User: This nanobody is designed against a 2Fe-2S ferredoxin-type domain-containing protein from Verrucomicrobiota. How does it sit?

Target: MPKVTIMPGNHVAEVEPGTTLLDAGEHAGVDMEAGCFNCSCGTCVAEVISGMENLEEPTPEELDVLDQWNKDPEKYRLTCCVKVVKGDVTITQGH

Starting nanobody: QVQLVESGGGLVQPGGSLRLSCAASGFTFLYHRMNWYRQVPGQGLEWVTSILPSGTATYADSVKGRFTVSRDNPKSTVSLQMNSLKPEDTGVYYCMADRRSRPGEEHWGQGTQVTVSS

Model: The structures and effects here all come from prediction, not measurement, so real binding may differ. Numbering runs sequentially along each chain.

The nanobody covers an acidic helix and its flanking loops. In CDR1, Leu30 touches the target's Leu63, while Tyr31 lies against its Pro58, Leu63, Pro73 and Glu74. In CDR2, Leu52, Pro53 and Ser54 meet the helix around Pro60, Leu63 and Asp64. In CDR3, Arg100 contacts the target's Asp67, Ser101 rests on its Asn70, Lys71 and Asp72, and Arg99 and Arg102 form salt bridges with its Asp72 and Glu74.

User: What does changing the nanobody's tyrosine 31 to leucine do?

Model: Predicted affinity is much lower. Tyr31 spans the target's Pro58, Leu63, Pro73 and Glu74, and the mutant has no reliable placement. Flat aromatic rings stack well on prolines, which a smaller, branched leucine probably cannot match.

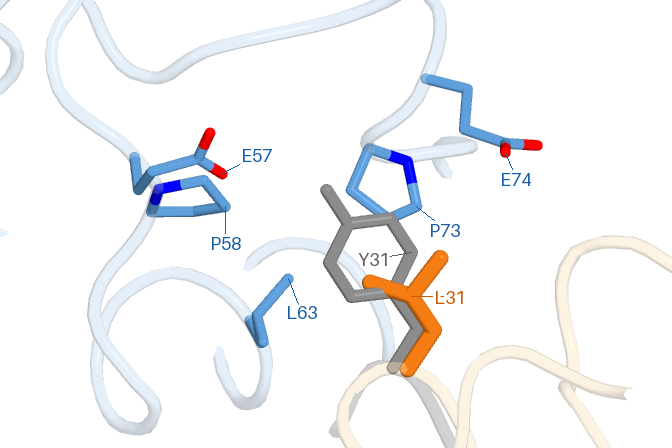
Tyrosine 31 to leucine near the target's Pro58, Leu63 and Pro73, with the old side chain gray, the new one orange and target residues blue. Here and below, any dashes link polar atoms that lie close in one sampled model; a bond that most other predictions lack is treated as absent in the text.

User: What about serine 54 to phenylalanine with serine 101 to aspartate?

Model: This mutant is predicted to bind far more weakly, and its position is uncertain. Phenylalanine cannot reproduce Ser54's side-chain hydrogen bond to the target's Asp64, while Asp101 would bring negative charge near the target's Asp72. Either could be responsible.

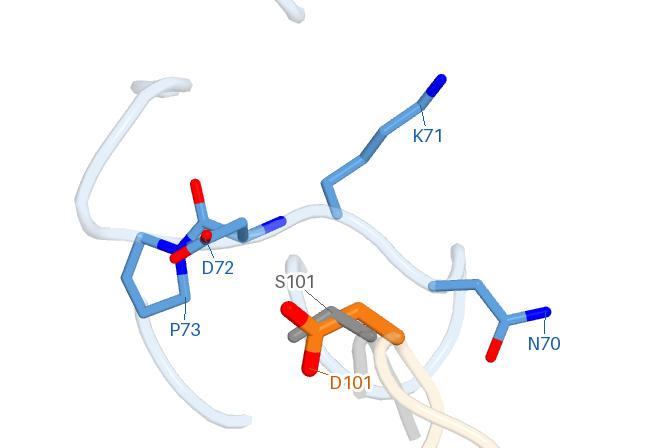
Serine 101 to aspartate beside the target's Asn70, Lys71 and Asp72.

User: And leucine 52 to asparagine?

Model: Predicted binding is improved, making this the current lead. Both side chains rest against the target's Asp64, so the contacts show no clear cause. A polar amide may be a better neighbor for a carboxylate than a hydrocarbon is.

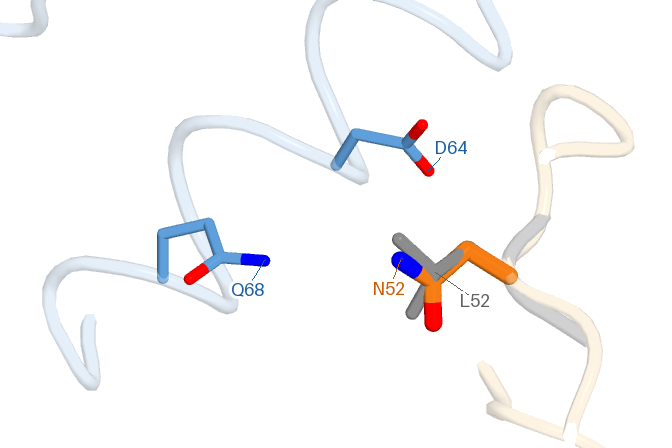
Leucine 52 to asparagine near the target's Asp64 and Gln68.

User: With Asn52 kept, how does serine 54 to aspartate fare?

Model: The predicted effect is strongly negative, with no dependable pose. Ser54 touches the target's Pro60 and hydrogen-bonds to its Asp64 through both backbone and side chain. Aspartate removes the hydroxyl donor and probably repels Asp64.

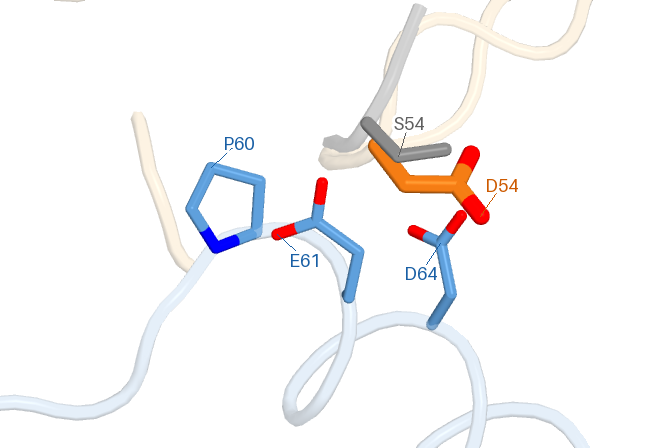
Serine 54 to aspartate, overlaid on the lead's pose, by the target's Pro60, Glu61 and Asp64.

User: Next door, what about proline 53 to serine?

Model: Predicted binding is essentially unchanged, so the lead keeps proline. Serine still touches the target's Pro60 and loses Leu63, but its backbone NH, which proline lacks, hydrogen-bonds to Asp64. The gain and loss may cancel.

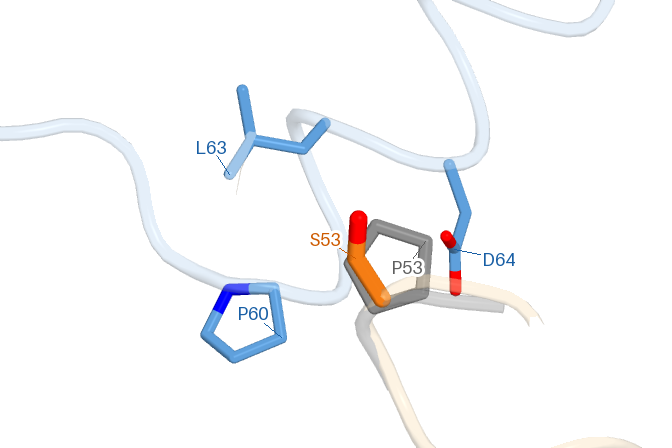
Proline 53 to serine with the target's Pro60, Leu63 and Asp64.

User: How about serine 54 to leucine?

Model: It is expected to reduce affinity sharply, and no convincing complex emerges. Leucine is uncharged, so repulsion cannot be the whole story at this position. The small hydroxyl side chain, fitted between the target's Pro60 and Asp64, seems to matter.

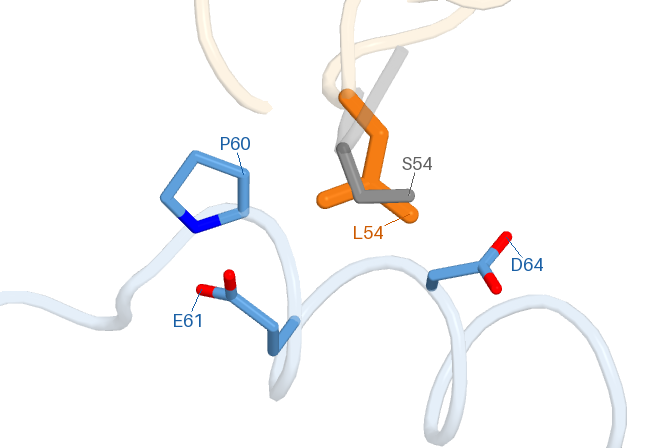
Serine 54 to leucine near the target's Pro60, Glu61 and Asp64.

User: What happens with leucine 30 to phenylalanine plus arginine 100 to valine?

Model: Predicted affinity is far lower, and the mutant cannot be placed with confidence. In the current lead, Leu30 sits on the target's Pro60 and Leu63, and Arg100 forms a salt bridge and a backbone hydrogen bond with its Asp67. The ring might crowd the first site, or valine might suit the polar second site poorly; the pair leaves that open.

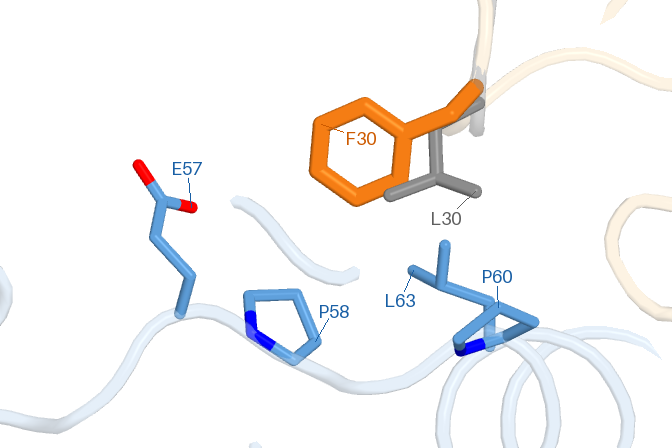
Leucine 30 to phenylalanine beside the target's Pro58, Pro60 and Leu63.

User: And proline 53 to valine together with serine 54 to leucine?

Model: Predicted binding is greatly reduced, with no trustworthy pose to show whether contacts with the target's Pro60, Leu63 and Asp64 survive. Leu54 alone already has this effect, so the mutant says little about Val53.

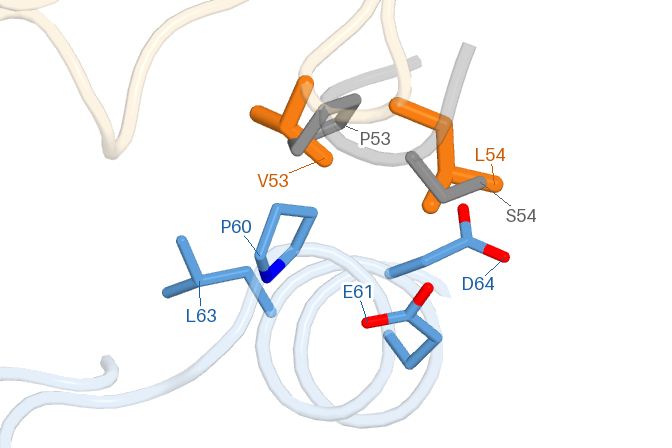
Proline 53 to valine and serine 54 to leucine by the target's Pro60, Leu63 and Asp64.

User: What of leucine 30 to methionine with asparagine 52 to glutamine?

Model: The predicted effect is about neutral, and neither change is kept. Flexible, hydrophobic Met30 covers the target's Pro60 and Leu63 as leucine does. Gln52 only grazes Asp64 and Asp67, whereas Asn52 sits against Asp64. Both look tolerable, though opposing effects could be hidden.

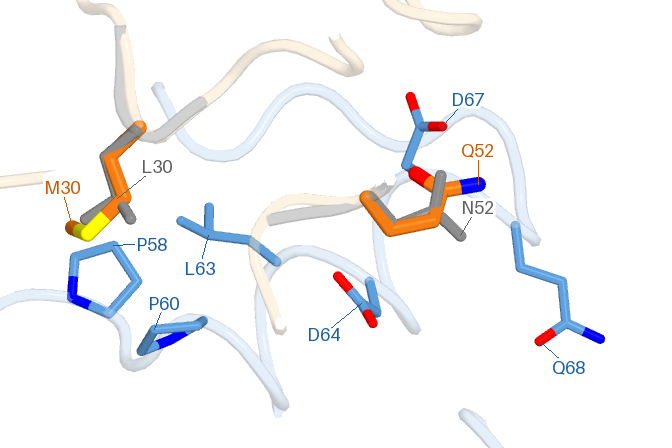
Leucine 30 to methionine and asparagine 52 to glutamine near the target's Pro60, Leu63, Asp64 and Asp67.

User: How does proline 53 to arginine do?

Model: It is expected to enhance affinity, and joins Asn52 in the current lead. Arginine retains proline's contacts with the target's Pro60 and Leu63, adds a backbone hydrogen bond to Asp64, and forms salt bridges with Asp64 and Asp67. Its long stem and charged tip appear to serve both the hydrophobic and acidic parts of the helix.

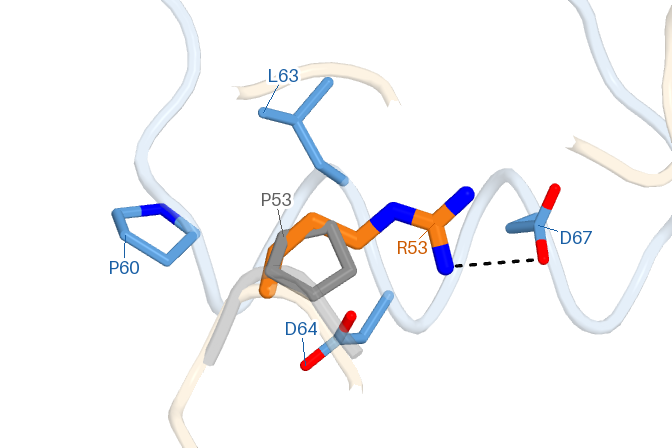
Proline 53 to arginine with the target's Pro60, Leu63, Asp64 and Asp67.

User: What about tyrosine 31 to isoleucine?

Model: The mutant is predicted to bind much more weakly and has no well-defined pose. As with leucine, hydrophobicity alone seems unable to replace tyrosine's broad reach from the target's Pro58 to its Glu74.

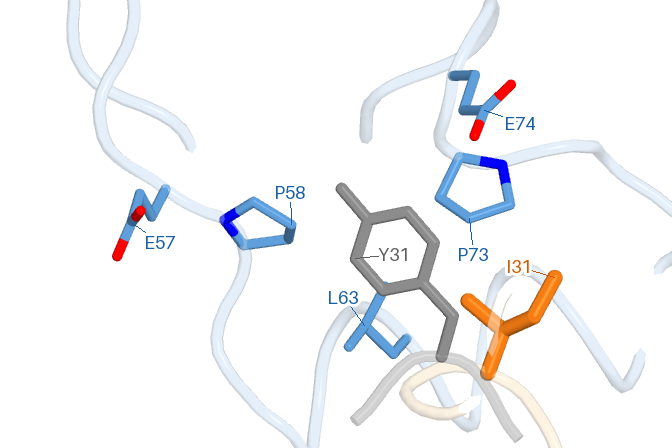
Tyrosine 31 to isoleucine among the target's Pro58, Leu63, Pro73 and Glu74.

User: And arginine 53 to glutamate with arginine 102 to lysine?

Model: Predicted binding is heavily reduced. Glu53 puts negative charge beside the target's Asp64 and Asp67, where arginine forms salt bridges. Lys102 keeps the bridge to the target's Glu74 but loses Asp72. The nanobody's Leu30, Tyr31 and Asn52 also each lose a contact, although Ser54 gains one. Repulsion is a plausible cause, but the changes cannot be separated.

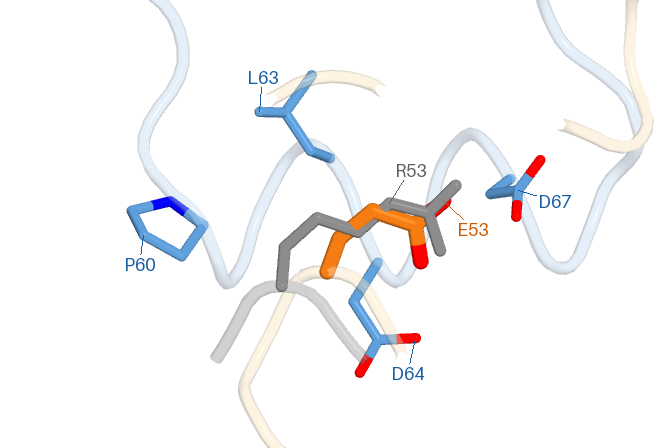
Arginine 53 to glutamate near the target's Leu63, Asp64 and Asp67.

User: How about tyrosine 31 to phenylalanine with serine 54 to threonine?

Model: The predicted effect is markedly negative, and the contacts do not explain it. Phe31 touches the same target residues as tyrosine, and Thr54 keeps serine's contacts with Pro60 and Glu61 and its hydrogen bonds to Asp64. The missing tyrosine hydroxyl or the extra threonine methyl could matter.

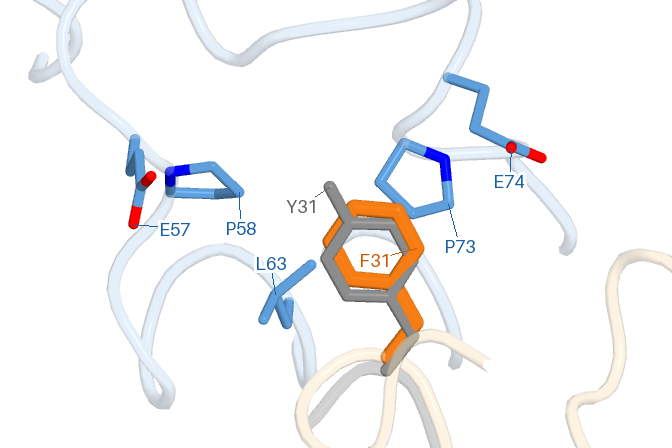
Tyrosine 31 to phenylalanine among the target's Pro58, Leu63, Pro73 and Glu74.

User: What comes of histidine 32 to tyrosine with arginine 100 to asparagine?

Model: Predicted affinity is higher, and both changes enter the current lead. Neither residue at 32 touches the target consistently. Asn100 gives up arginine's contacts with the target's Asn70, keeps the backbone hydrogen bond to Asp67 and adds a bond to Asp67's own backbone. The nanobody's Ser101 also gains a backbone hydrogen bond to Asp67. This network may seat CDR3 better, but Tyr32 could contribute indirectly, so neither change gets sole credit.

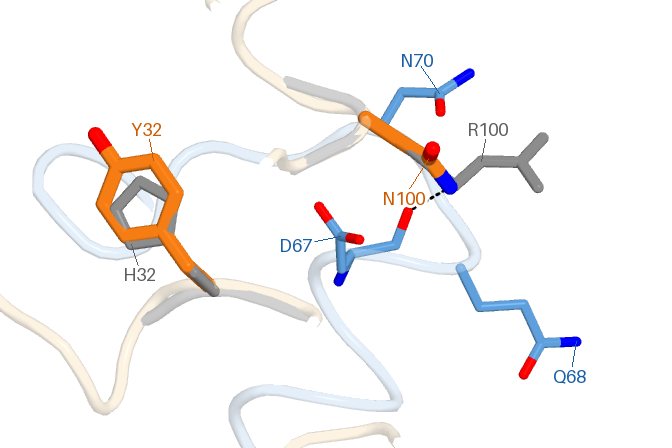
Arginine 100 to asparagine and histidine 32 to tyrosine, with the target's Asp67, Gln68 and Asn70.

User: From there, what about arginine 53 to lysine?

Model: This is expected to reduce affinity, so arginine stays. Lysine makes the same kinds of contact, including salt bridges to the target's Asp64 and Asp67, leaving the difference unexplained. Arginine's broader guanidinium group may span the two carboxylates better.

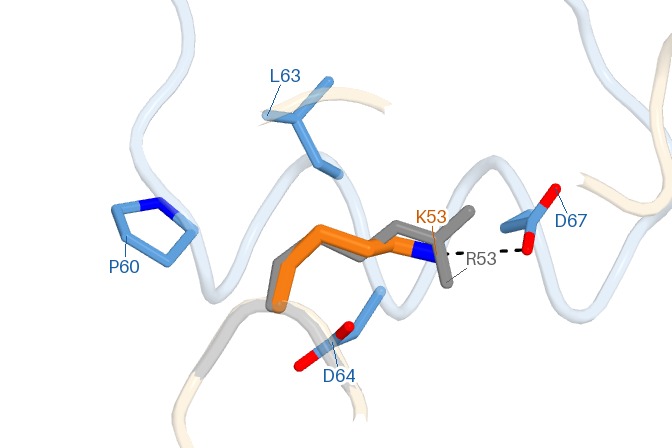
Arginine 53 to lysine by the target's Pro60, Leu63, Asp64 and Asp67.

User: And arginine 99 to asparagine?

Model: The mutant is predicted to bind more weakly and is not kept. Arg99 forms salt bridges with the target's Asp72 and Glu74, while short, neutral Asn99 only brushes Asp67. The nanobody's Asn100 gains a hydrogen bond to Asp67, but Ser101 loses one. The missing charge pairs are the likeliest cause.

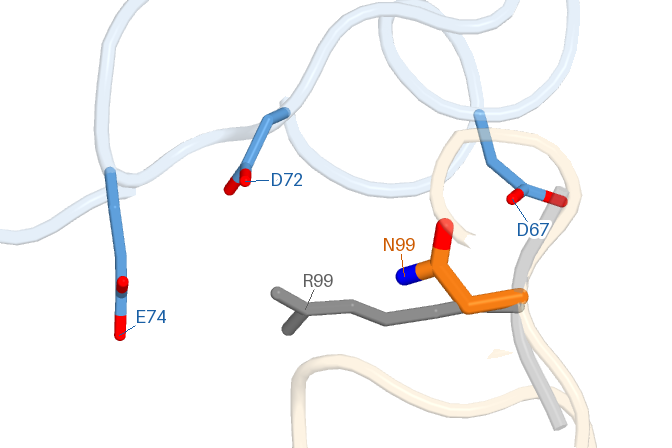
Arginine 99 to asparagine with the target's Asp67, Asp72 and Glu74.

User: Which design comes out best overall?

Model: The one combining histidine 32 to tyrosine, leucine 52 to asparagine, proline 53 to arginine and arginine 100 to asparagine. It is predicted to bind much more tightly than the start, though confidence in its interface is moderate.

Final nanobody: QVQLVESGGGLVQPGGSLRLSCAASGFTFLYYRMNWYRQVPGQGLEWVTSINRSGTATYADSVKGRFTVSRDNPKSTVSLQMNSLKPEDTGVYYCMADRNSRPGEEHWGQGTQVTVSS

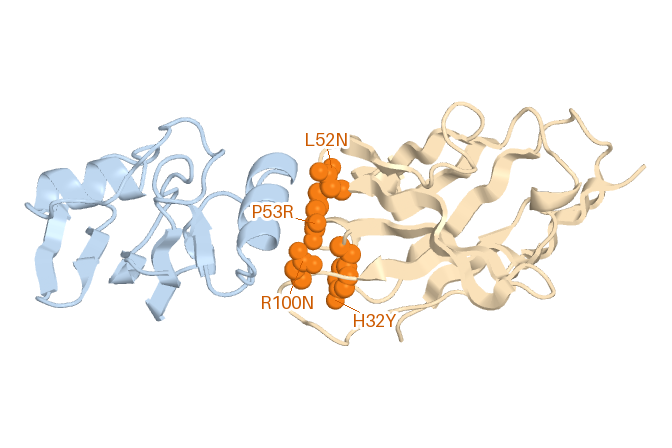
The final complex, with the target pale blue, the nanobody pale orange and the changed side chains as orange spheres.

User: So what does this target want from a binder?

Model: The predictions favor hydrophobic cover for the target's prolines and Leu63, surrounded by hydrogen-bond donors and well-placed arginines. On the nanobody, that means tyrosine at 31, with leucine or perhaps methionine at 30. Facing the target's Asp64, they favor asparagine at 52, which hydrogen-bonds to it in the final design, serine at 54, and arginine at 53, which also reaches Asp67. In CDR3, Asn100, favored in combination with Tyr32, joins Ser101 in holding Asp67, while Arg99 and Arg102 pair with the target's Asp72 and Glu74.

The predictions argue against aliphatic replacements at 31, bulky or acidic residues at 54, and giving up arginine at 53 or 99. Every mutant that adds negative charge near this acidic surface fares poorly, and even conservative changes that preserve the contacts can lower predicted affinity.